A binder for this site on a prophage protein has to cover greasy side chains on a set of strands and an adjoining loop, while also accommodating exposed backbone groups and a scattering of acids and lysines. Burying the former can pay, but burying a polar group without a partner carries a cost.

Target sequence: MGRQELLEYLLREIEKCGFEIFAVDILPIPAAVNVDKKLMIYNFKEASPFEIAHELIHILNKDNHRGEYFDAINPQEVRANHEALLLLWEIFEANGGTYEYFNVFVDTTDAPFELAYSIISKEYSEIHDYIVDYISYFNVLESVNIYHFLDHYHLNYCLYELAEKEFKKIFKVA

The starting design was a 66-residue minibinder that met the site with two helices and the loop between them: SLAGRSYSNPEEALAAIQEVQKLLLREFFADVDDDDDGGDGIEASRQRTKELVAEVNRLTARLRAM

Predicted structure:
Amino acid sequence: MGRQELLEYLLREIEKCGFEIFAVDILPIPAAVNVDKKLMIYNFKEASPFEIAHELIHILNKDNHRGEYFDAINPQEVRANHEALLLLWEIFEANGGTYEYFNVFVDTTDAPFELAYSIISKEYSEIHDYIVDYISYFNVLESVNIYHFLDHYHLNYCLYELAEKEFKKIFKVA
Amino acid sequence: SLAGRSYSNPEEALAAIQEVQKLLLREFFADVDDDDDGGDGIEASRQRTKELVAEVNRLTARLRAM
């Protein structure tokens, strides 16, 4: 599914939720929804499938936007980003997408690469298995060079914090 | 209102667009006034939002033609 087809699909899903959608040529934000009014506005020249999916998640979760739309650390916004990525990945897989085409997924959706890689990549889903294999292979007892681990399995460095957290969990038990 | 006004330069046209954008976003994010008379506050707000969008788009098209 191409980028334009994906945008149209997501907009239709929003309409199915009972929302009226207004396409705007110049808008200082890429998209927004008002759940109480069942309205959506979006910048039809700039908004990406990721940004539209983000708003669809707010609709599905019935999130009420009462304040700052720039609050990136708001738990609802963080959740919406993660759920939007999972929704888009499900659509990608339903259309024949696989992990081998991950870069096509990112390019099509305009999702933030590091966020998408950390949540939906094959490497993310398998990180624990890589860690167990690494510990066994190098006979690691209590400390690890995270970059050496990532390089050994050709893993993207955006996984550094995840790997560090998971290694600490394993060493903590010991 | 800005309907029917002639804009002689791009800076003036952009300023007009920005003023309508402010009205649009204020309307879009405003809480719905519950009117005991029939509950038409939501529909009125939706219609006003539609009109502001149309005005932004018309002014933007004029700016791009300059």

All structures and outcomes here were computed, and no affinity was measured. Each variant mutated the working design, the best binder up to that point, and was compared with it.

## Variant 1: R58A

Arg58, on the binder's second helix, had no lasting contact with the target. Trimming it to alanine was expected to leave affinity about the same. Ala58 made no contact either, suggesting that this position lay outside the interface. The mutation was not kept.

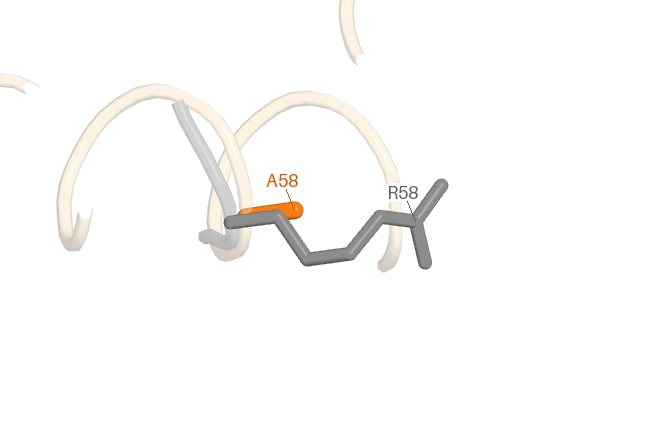
R58A, with the old side chain in gray and the new one in orange; target residues, blue in these close-ups, are too distant to appear. Only one of the repeated predictions is pictured each time, with dashes for its possible hydrogen bonds; some don't hold up in repeat predictions, and the text doesn't count them.

## Variant 2: F28K and N57R

Phe28, on the binder's first helix, nestled among target Ala32, Val33, Asn34, Leu39, Met40 and Ile41. Asn57, on the second, hydrogen-bonded to the backbone of target Ala23 and Asp25.

Together, F28K and N57R were expected to reduce affinity sharply, and were dropped. The complex could not be modelled with confidence. A charge in Phe28's largely hydrophobic niche was a plausible cause, though the pairing left that open.

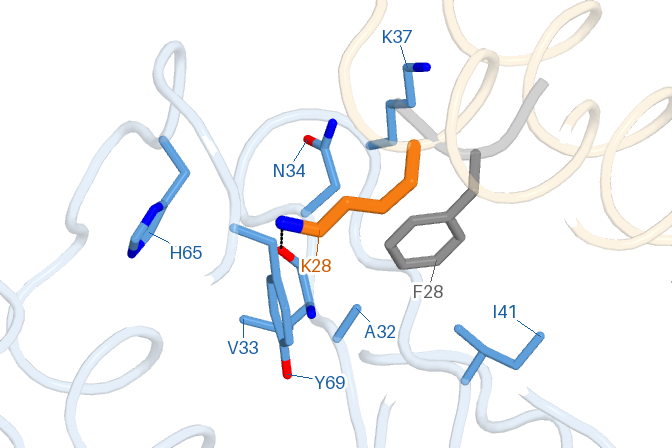
F28K with target Ala32, Val33, Asn34, Lys37, Ile41, His65 and Tyr69.

## Variant 3: N57E

This mutation put an acid in place of Asn57, the partner of the target backbone at Ala23 and Asp25. It was expected to reduce affinity, so asparagine stayed.

Glu57 only grazed target Ala23, and the binder's Val53 and Val56 lost touch with target Val24. A carboxylate cannot donate hydrogen bonds to backbone carbonyls, and nearby target Asp25 may also have repelled it.

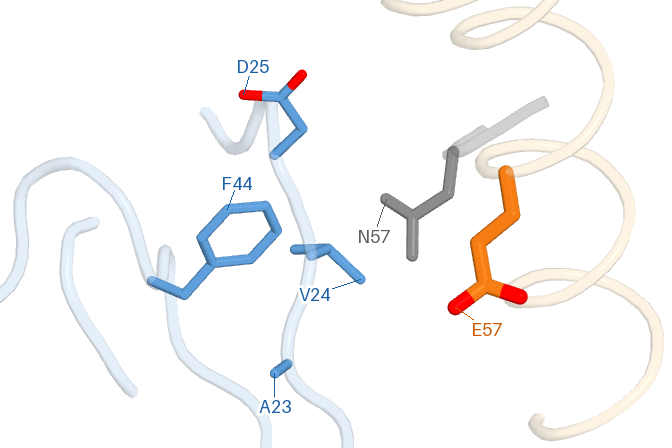
N57E with target Ala23, Val24, Asp25 and Phe44.

## Variant 4: R46W

Arg46, on the binder's second helix, formed a salt bridge with target Glu20, hydrogen-bonded to the backbone of Lys37 and Lys38, and leaned on Leu39. With tryptophan there, expected affinity hardly moved.

Trp46 lay against target Glu20, Phe22 and Leu39, so added packing may have offset the lost polar bonds. The working design kept arginine.

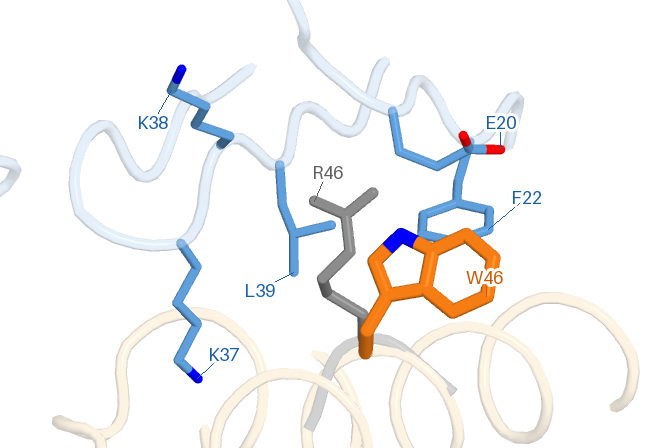
R46W with target Glu20, Phe22, Lys37, Lys38 and Leu39.

## Variant 5: R46Q and N57L

Here the binder exchanged both Arg46, which paired with target Glu20, and Asn57, which bonded to the backbone of target Ala23 and Asp25. The combination was expected to reduce affinity and was set aside.

Gln46 still reached target Leu39 and the Lys37 backbone, but had no salt bridge. Leu57 rested on target Val24 and could offer no side-chain hydrogen bond. Either loss might have contributed.

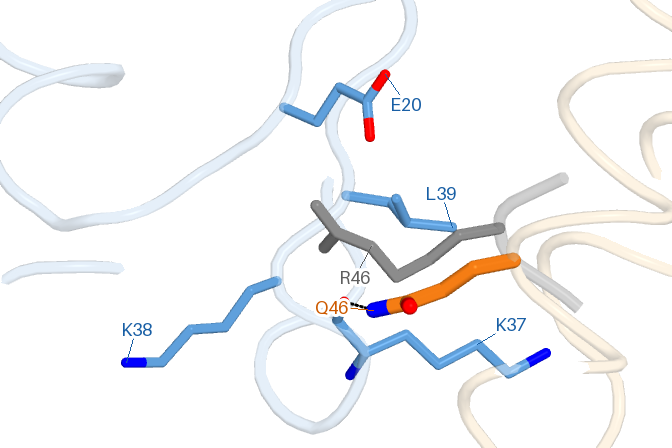
R46Q with target Glu20, Lys37, Lys38 and Leu39.

## Variant 6: Q21N

Gln21, on the binder's first helix, touched target Ile26 and hydrogen-bonded to its backbone. Shortening it by one carbon was expected to enhance affinity, and Q21N entered the working design.

Asn21 preserved the hydrogen bond and now fitted against target Leu27 and Pro28, while the binder's Ile17 gained contact with target Ile26. The shorter amide probably let the helix sit more snugly along this loop.

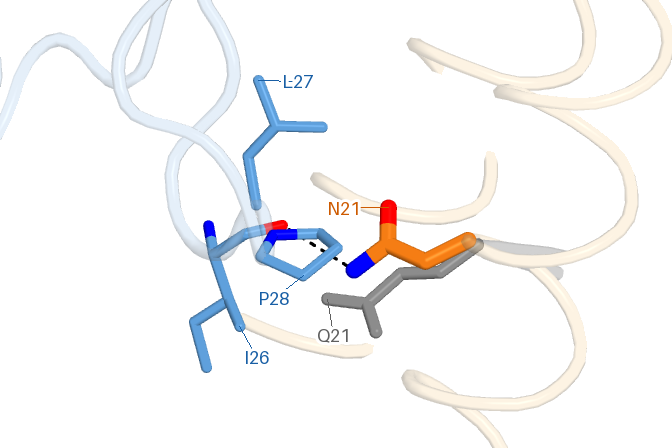
Q21N with target Ile26, Leu27 and Pro28.

## Variant 7: L25K

One helical turn along, the binder's Leu25 covered target Pro28 and Ile29. Lysine in its place was expected to reduce affinity, and leucine was retained.

Lys25 found no stable partner, and the binder's Asn21 lost contact with target Leu27. A salt bridge appeared between binder Lys50 and target Glu20, but apparently did not repay the loss of hydrophobic cover on the loop.

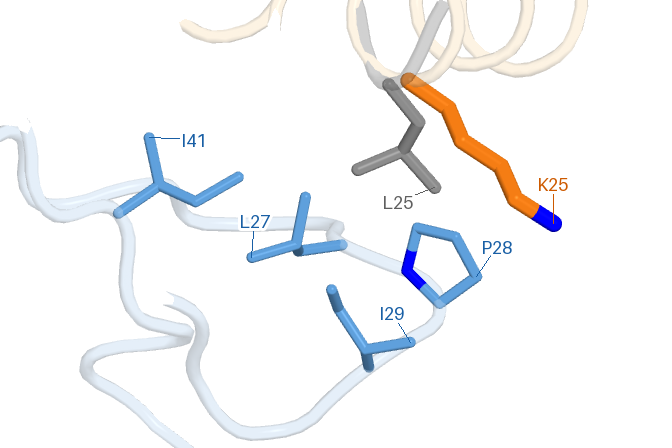
L25K with target Leu27, Pro28, Ile29 and Ile41.

## Variant 8: S45F and R64Y

Two aromatics went onto the binder's second helix, replacing Ser45, which hydrogen-bonded to target Lys37, and Arg64, which formed a salt bridge with target Asp25 close to the like charge of Lys45. The pair was expected to reduce affinity and was not adopted.

Phe45 pressed against target Lys37 and Leu39, while Tyr64 only brushed the target. Backbone hydrogen bonds from binder Glu27, Phe28 and Ala30 to target Lys37 vanished. The ring at 45 may have crowded that lysine, although its effect was not isolated.

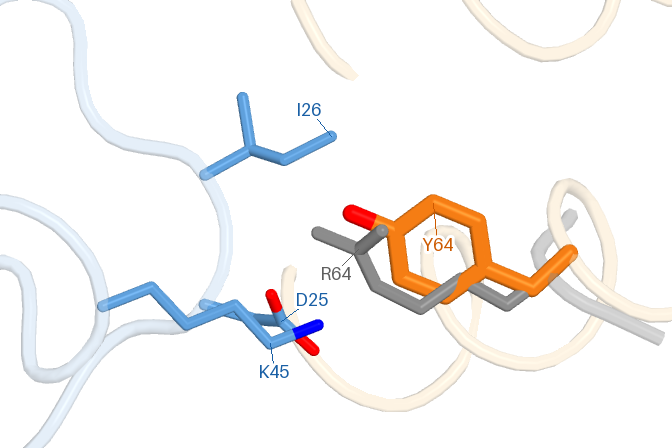
R64Y with target Asp25, Ile26 and Lys45.

## Variant 9: I17R and R64M

Ile17, on the binder's first helix, rested on target Ile26, and Arg64 paired with target Asp25. Changing them to arginine and methionine brought a large drop in expected affinity, so both were left as before.

Arg17 took over the salt bridge and still touched target Ile26, while Met64 had no steady contact. However, binder Asn21 came away from target Leu27 and Pro28, and Val56 from target Val24. Supplying the charge from the other helix may have disturbed the surrounding fit.

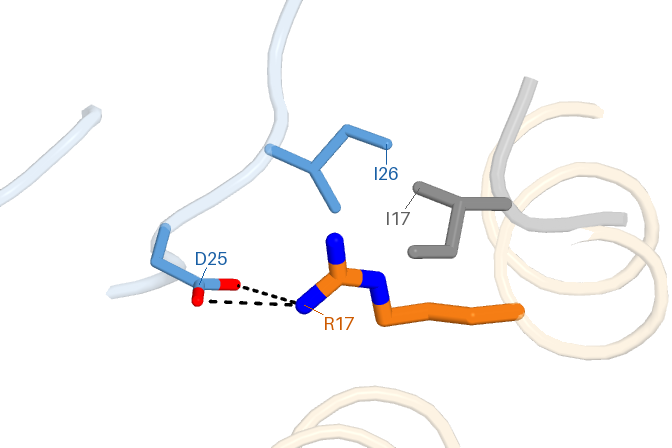
I17R with target Asp25 and Ile26.

## Variant 10: N57R

Arginine now replaced the binder's Asn57, with its backbone bonds to target Ala23 and Asp25, as a lone mutation. Expected affinity was essentially unchanged, and it was not carried forward.

Arg57 kept a hydrogen bond to the target Ala23 backbone, which glutamate and leucine had not, suggesting that a donor suited this position. The result also pointed toward F28K in variant 2, though the working design had since changed.

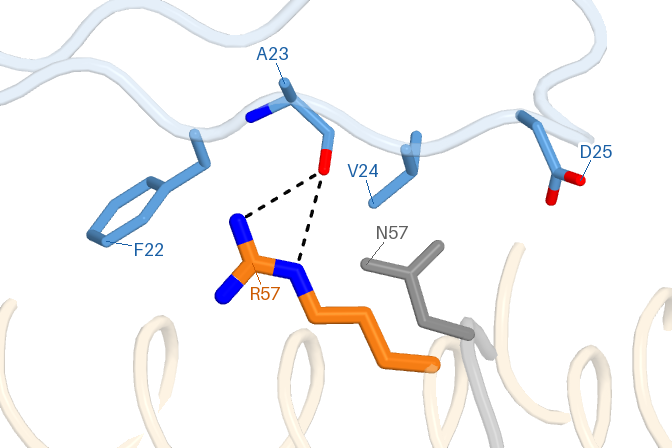
N57R with target Phe22, Ala23, Val24 and Asp25.

## Variant 11: D31Y

Asp31, in the binder's connecting loop, just skimmed target His65. Tyrosine was expected to make little difference to affinity. It formed no lasting contact, although binder Phe29 reached target Arg66. The position seemed peripheral, and aspartate remained.

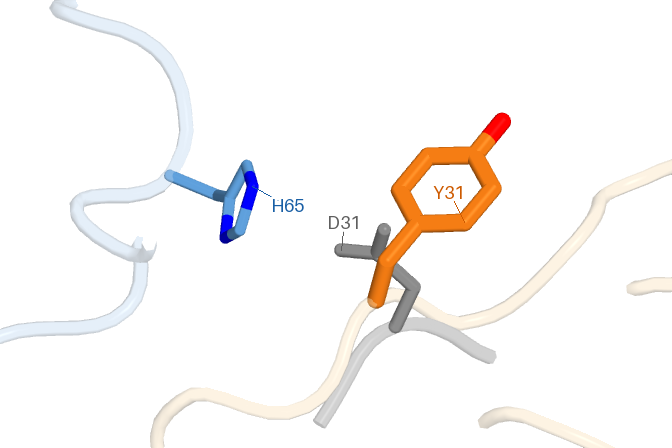
D31Y with target His65.

## Variant 12: F28T

The binder's Phe28 filled the niche running from target Ala32 to Ile41, and its backbone bonded to Asn34 and Lys37. The much smaller threonine was expected to preserve affinity without improving it, so it was not kept.

Thr28 retained the backbone bond to target Asn34 and touched Leu39 and Ile41. Meanwhile, binder Leu24 gained contacts with target Val24 and Ile41, perhaps compensating for the missing ring.

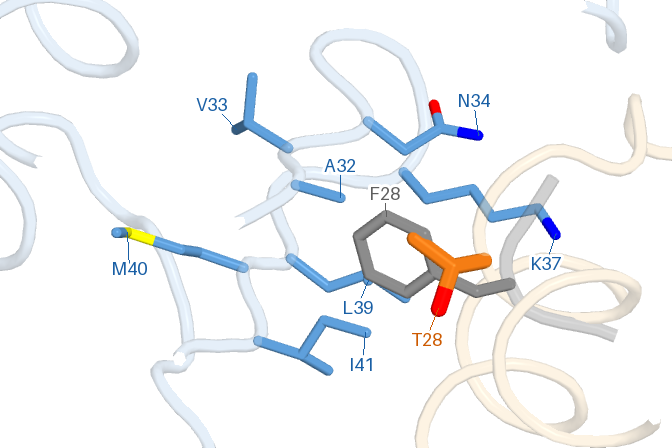
F28T with target Ala32, Val33, Asn34, Lys37, Leu39, Met40 and Ile41.

## Variant 13: S6T and T60A

Ser6, in a loop near the binder's N-terminus, had no steady target contact. Thr60, on the second helix, sat against target Asp25 and Ile26. These mutations together were expected to enhance affinity, and both joined the working design.

Thr6 remained unengaged, and Ala60 touched the same residues as before, so the contacts did not explain the gain. Alanine may have fitted more comfortably or favored the helix, but neither mutation was tested alone.

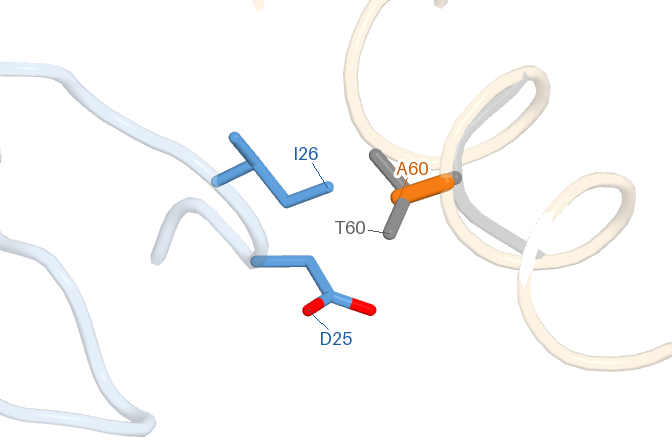
T60A with target Asp25 and Ile26.

## Variant 14: T49I

Thr49, on the binder's second helix, met target Phe22 and Leu39. Isoleucine left expected affinity about level and was passed over. It touched the same residues, while binder Phe28 and Val32 lost contacts with target Lys37. Any benefit from a greasier side chain may have been cancelled there.

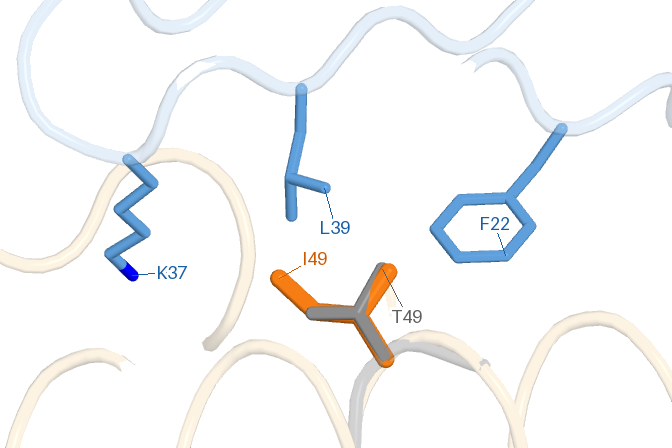
T49I with target Phe22, Lys37 and Leu39.

## Variant 15: R46M

Methionine removed the charge of the binder's Arg46, which bonded to target Glu20 and the backbone of Lys37 and Lys38. No appreciable change in affinity was expected, and arginine stayed.

Met46 lay along target Glu20 and Leu39. As with tryptophan, a sizeable nonpolar side chain seemed able to stand in for the polar network.

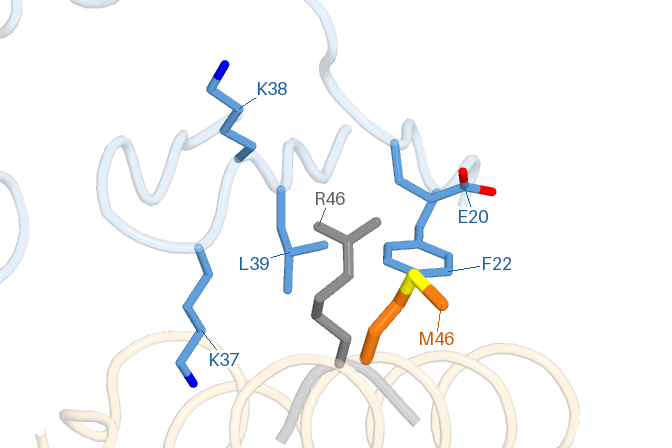
R46M with target Glu20, Phe22, Lys37, Lys38 and Leu39.

## Variant 16: I17N and R46H

This variant changed the binder's Ile17, in contact with target Ile26, along with Arg46, the partner of target Glu20. It was expected to reduce affinity and was discarded.

Asn17 still touched target Ile26, but offered it a polar surface. His46 contacted target Lys37 and Leu39 without reaching Glu20. Binder Asn21 and Leu25 also lost touch with target Pro28 and Ile29, respectively. A looser hold on that loop was a possible cause, though either mutation could have been responsible.

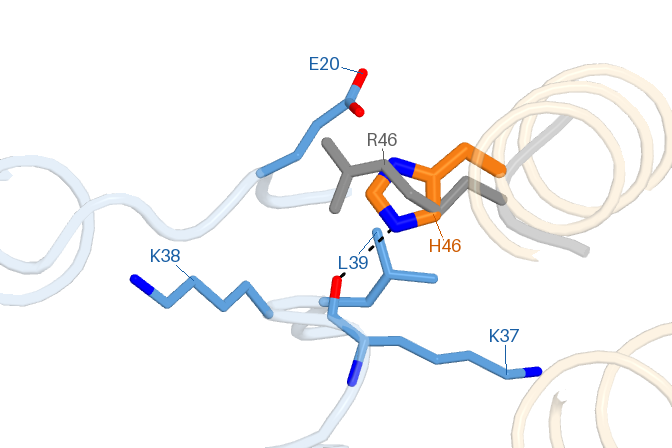
R46H with target Glu20, Lys37, Lys38 and Leu39.

## Variant 17: F28H and V53N

Polar residues replaced the binder's Phe28, in its niche beside target Leu39 and Ile41, and Val53, which covered target Phe22 and Val24. The pair was expected to reduce affinity greatly, and neither was kept.

No reliable binding arrangement emerged. Threonine had been tolerated at 28, so losing phenylalanine was probably not the whole story. Histidine may have fitted poorly, or asparagine may have spoiled the hydrophobic contact at 53.

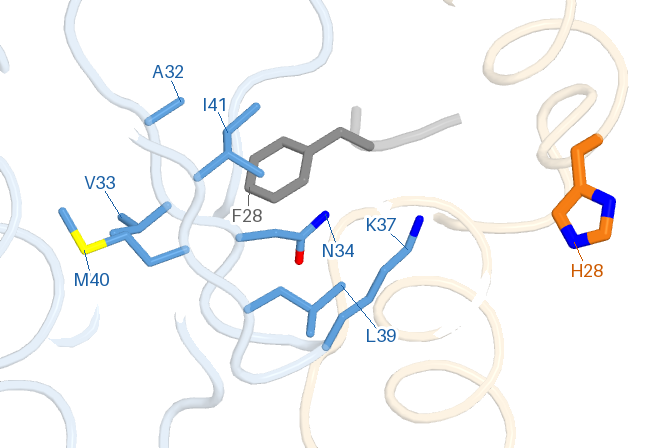
F28H, laid onto the earlier design's pose, with target Ala32, Val33, Asn34, Lys37, Leu39, Met40 and Ile41.

## Variant 18: Q47R and R64Y

On the binder's second helix, Gln47 had no steady target contact, while Arg64 bridged to target Asp25 near Lys45. Mutating both was expected to be roughly neutral for affinity, and the working design stood.

Arg47 stayed unengaged. Tyr64 lay against target Asp25 and Lys45 and hydrogen-bonded to both, plausibly replacing the salt bridge. That cast more suspicion on S45F in variant 8, although the backgrounds differed.

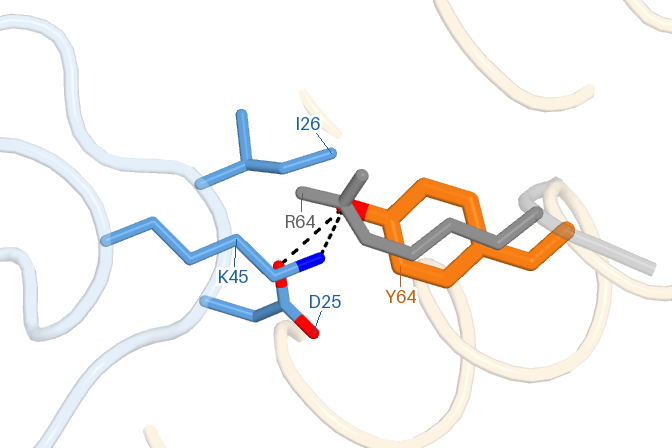
R64Y with target Asp25, Ile26 and Lys45.

## Variant 19: Q47R and T49I

This pair altered the binder's noncontacting Gln47 and its Thr49, which touched target Phe22 and Leu39. Expected affinity held steady, and neither mutation was adopted. Arg47 again found no partner and Ile49 met the same residues as threonine, consistent with little to gain from either.

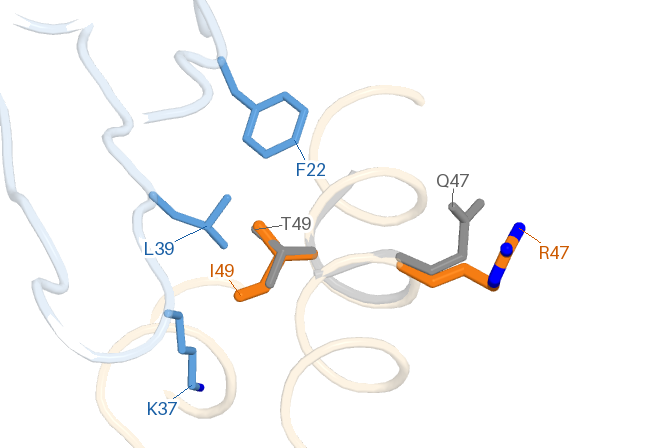
T49I and Q47R with target Phe22, Lys37 and Leu39.

## The overall design and its target

The best design carried S6T, Q21N and T60A. It had a confidently modelled interface and was expected to bind more tightly than the start.

Final sequence: SLAGRTYSNPEEALAAIQEVNKLLLREFFADVDDDDDGGDGIEASRQRTKELVAEVNRLAARLRAM

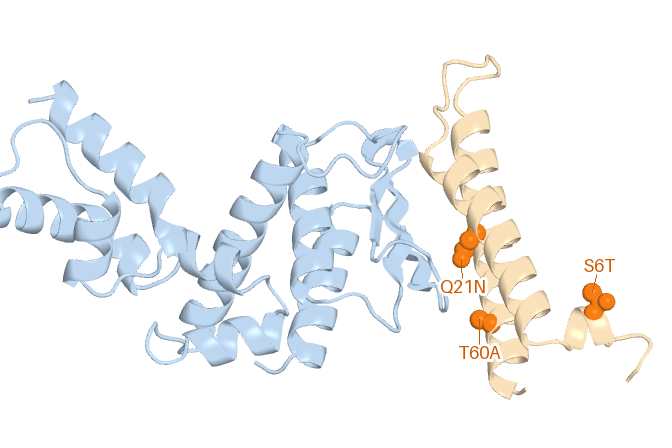
The final complex, with the target in pale blue, the binder in pale orange and side chains that differ from the start as orange spheres.

The predictions favored a close fit along the target loop from Ile26 to Ile29, with a short amide at binder position 21, leucine at 25 and, less certainly, isoleucine at 17. Alanine at 60 was favored in combination with threonine at 6. On the target's strands, binder Phe28, Thr49 and Val53 covered the hydrophobic surface, though threonine could serve at 28 and isoleucine at 49.

Among the polar contacts, the predictions favored a hydrogen-bond donor at binder position 57 for the backbone of target Ala23. Small Ser45 accompanied an intact set of bonds to target Lys37. The salt bridges looked replaceable, with tryptophan or methionine tolerated at 46 and tyrosine at 64.

The clearest things to avoid were lysine at binder position 25 and an acid at 57. Paired mutations also argued, more tentatively, against lysine or histidine at 28, polar residues at 17 and 53, and a bulky ring at 45.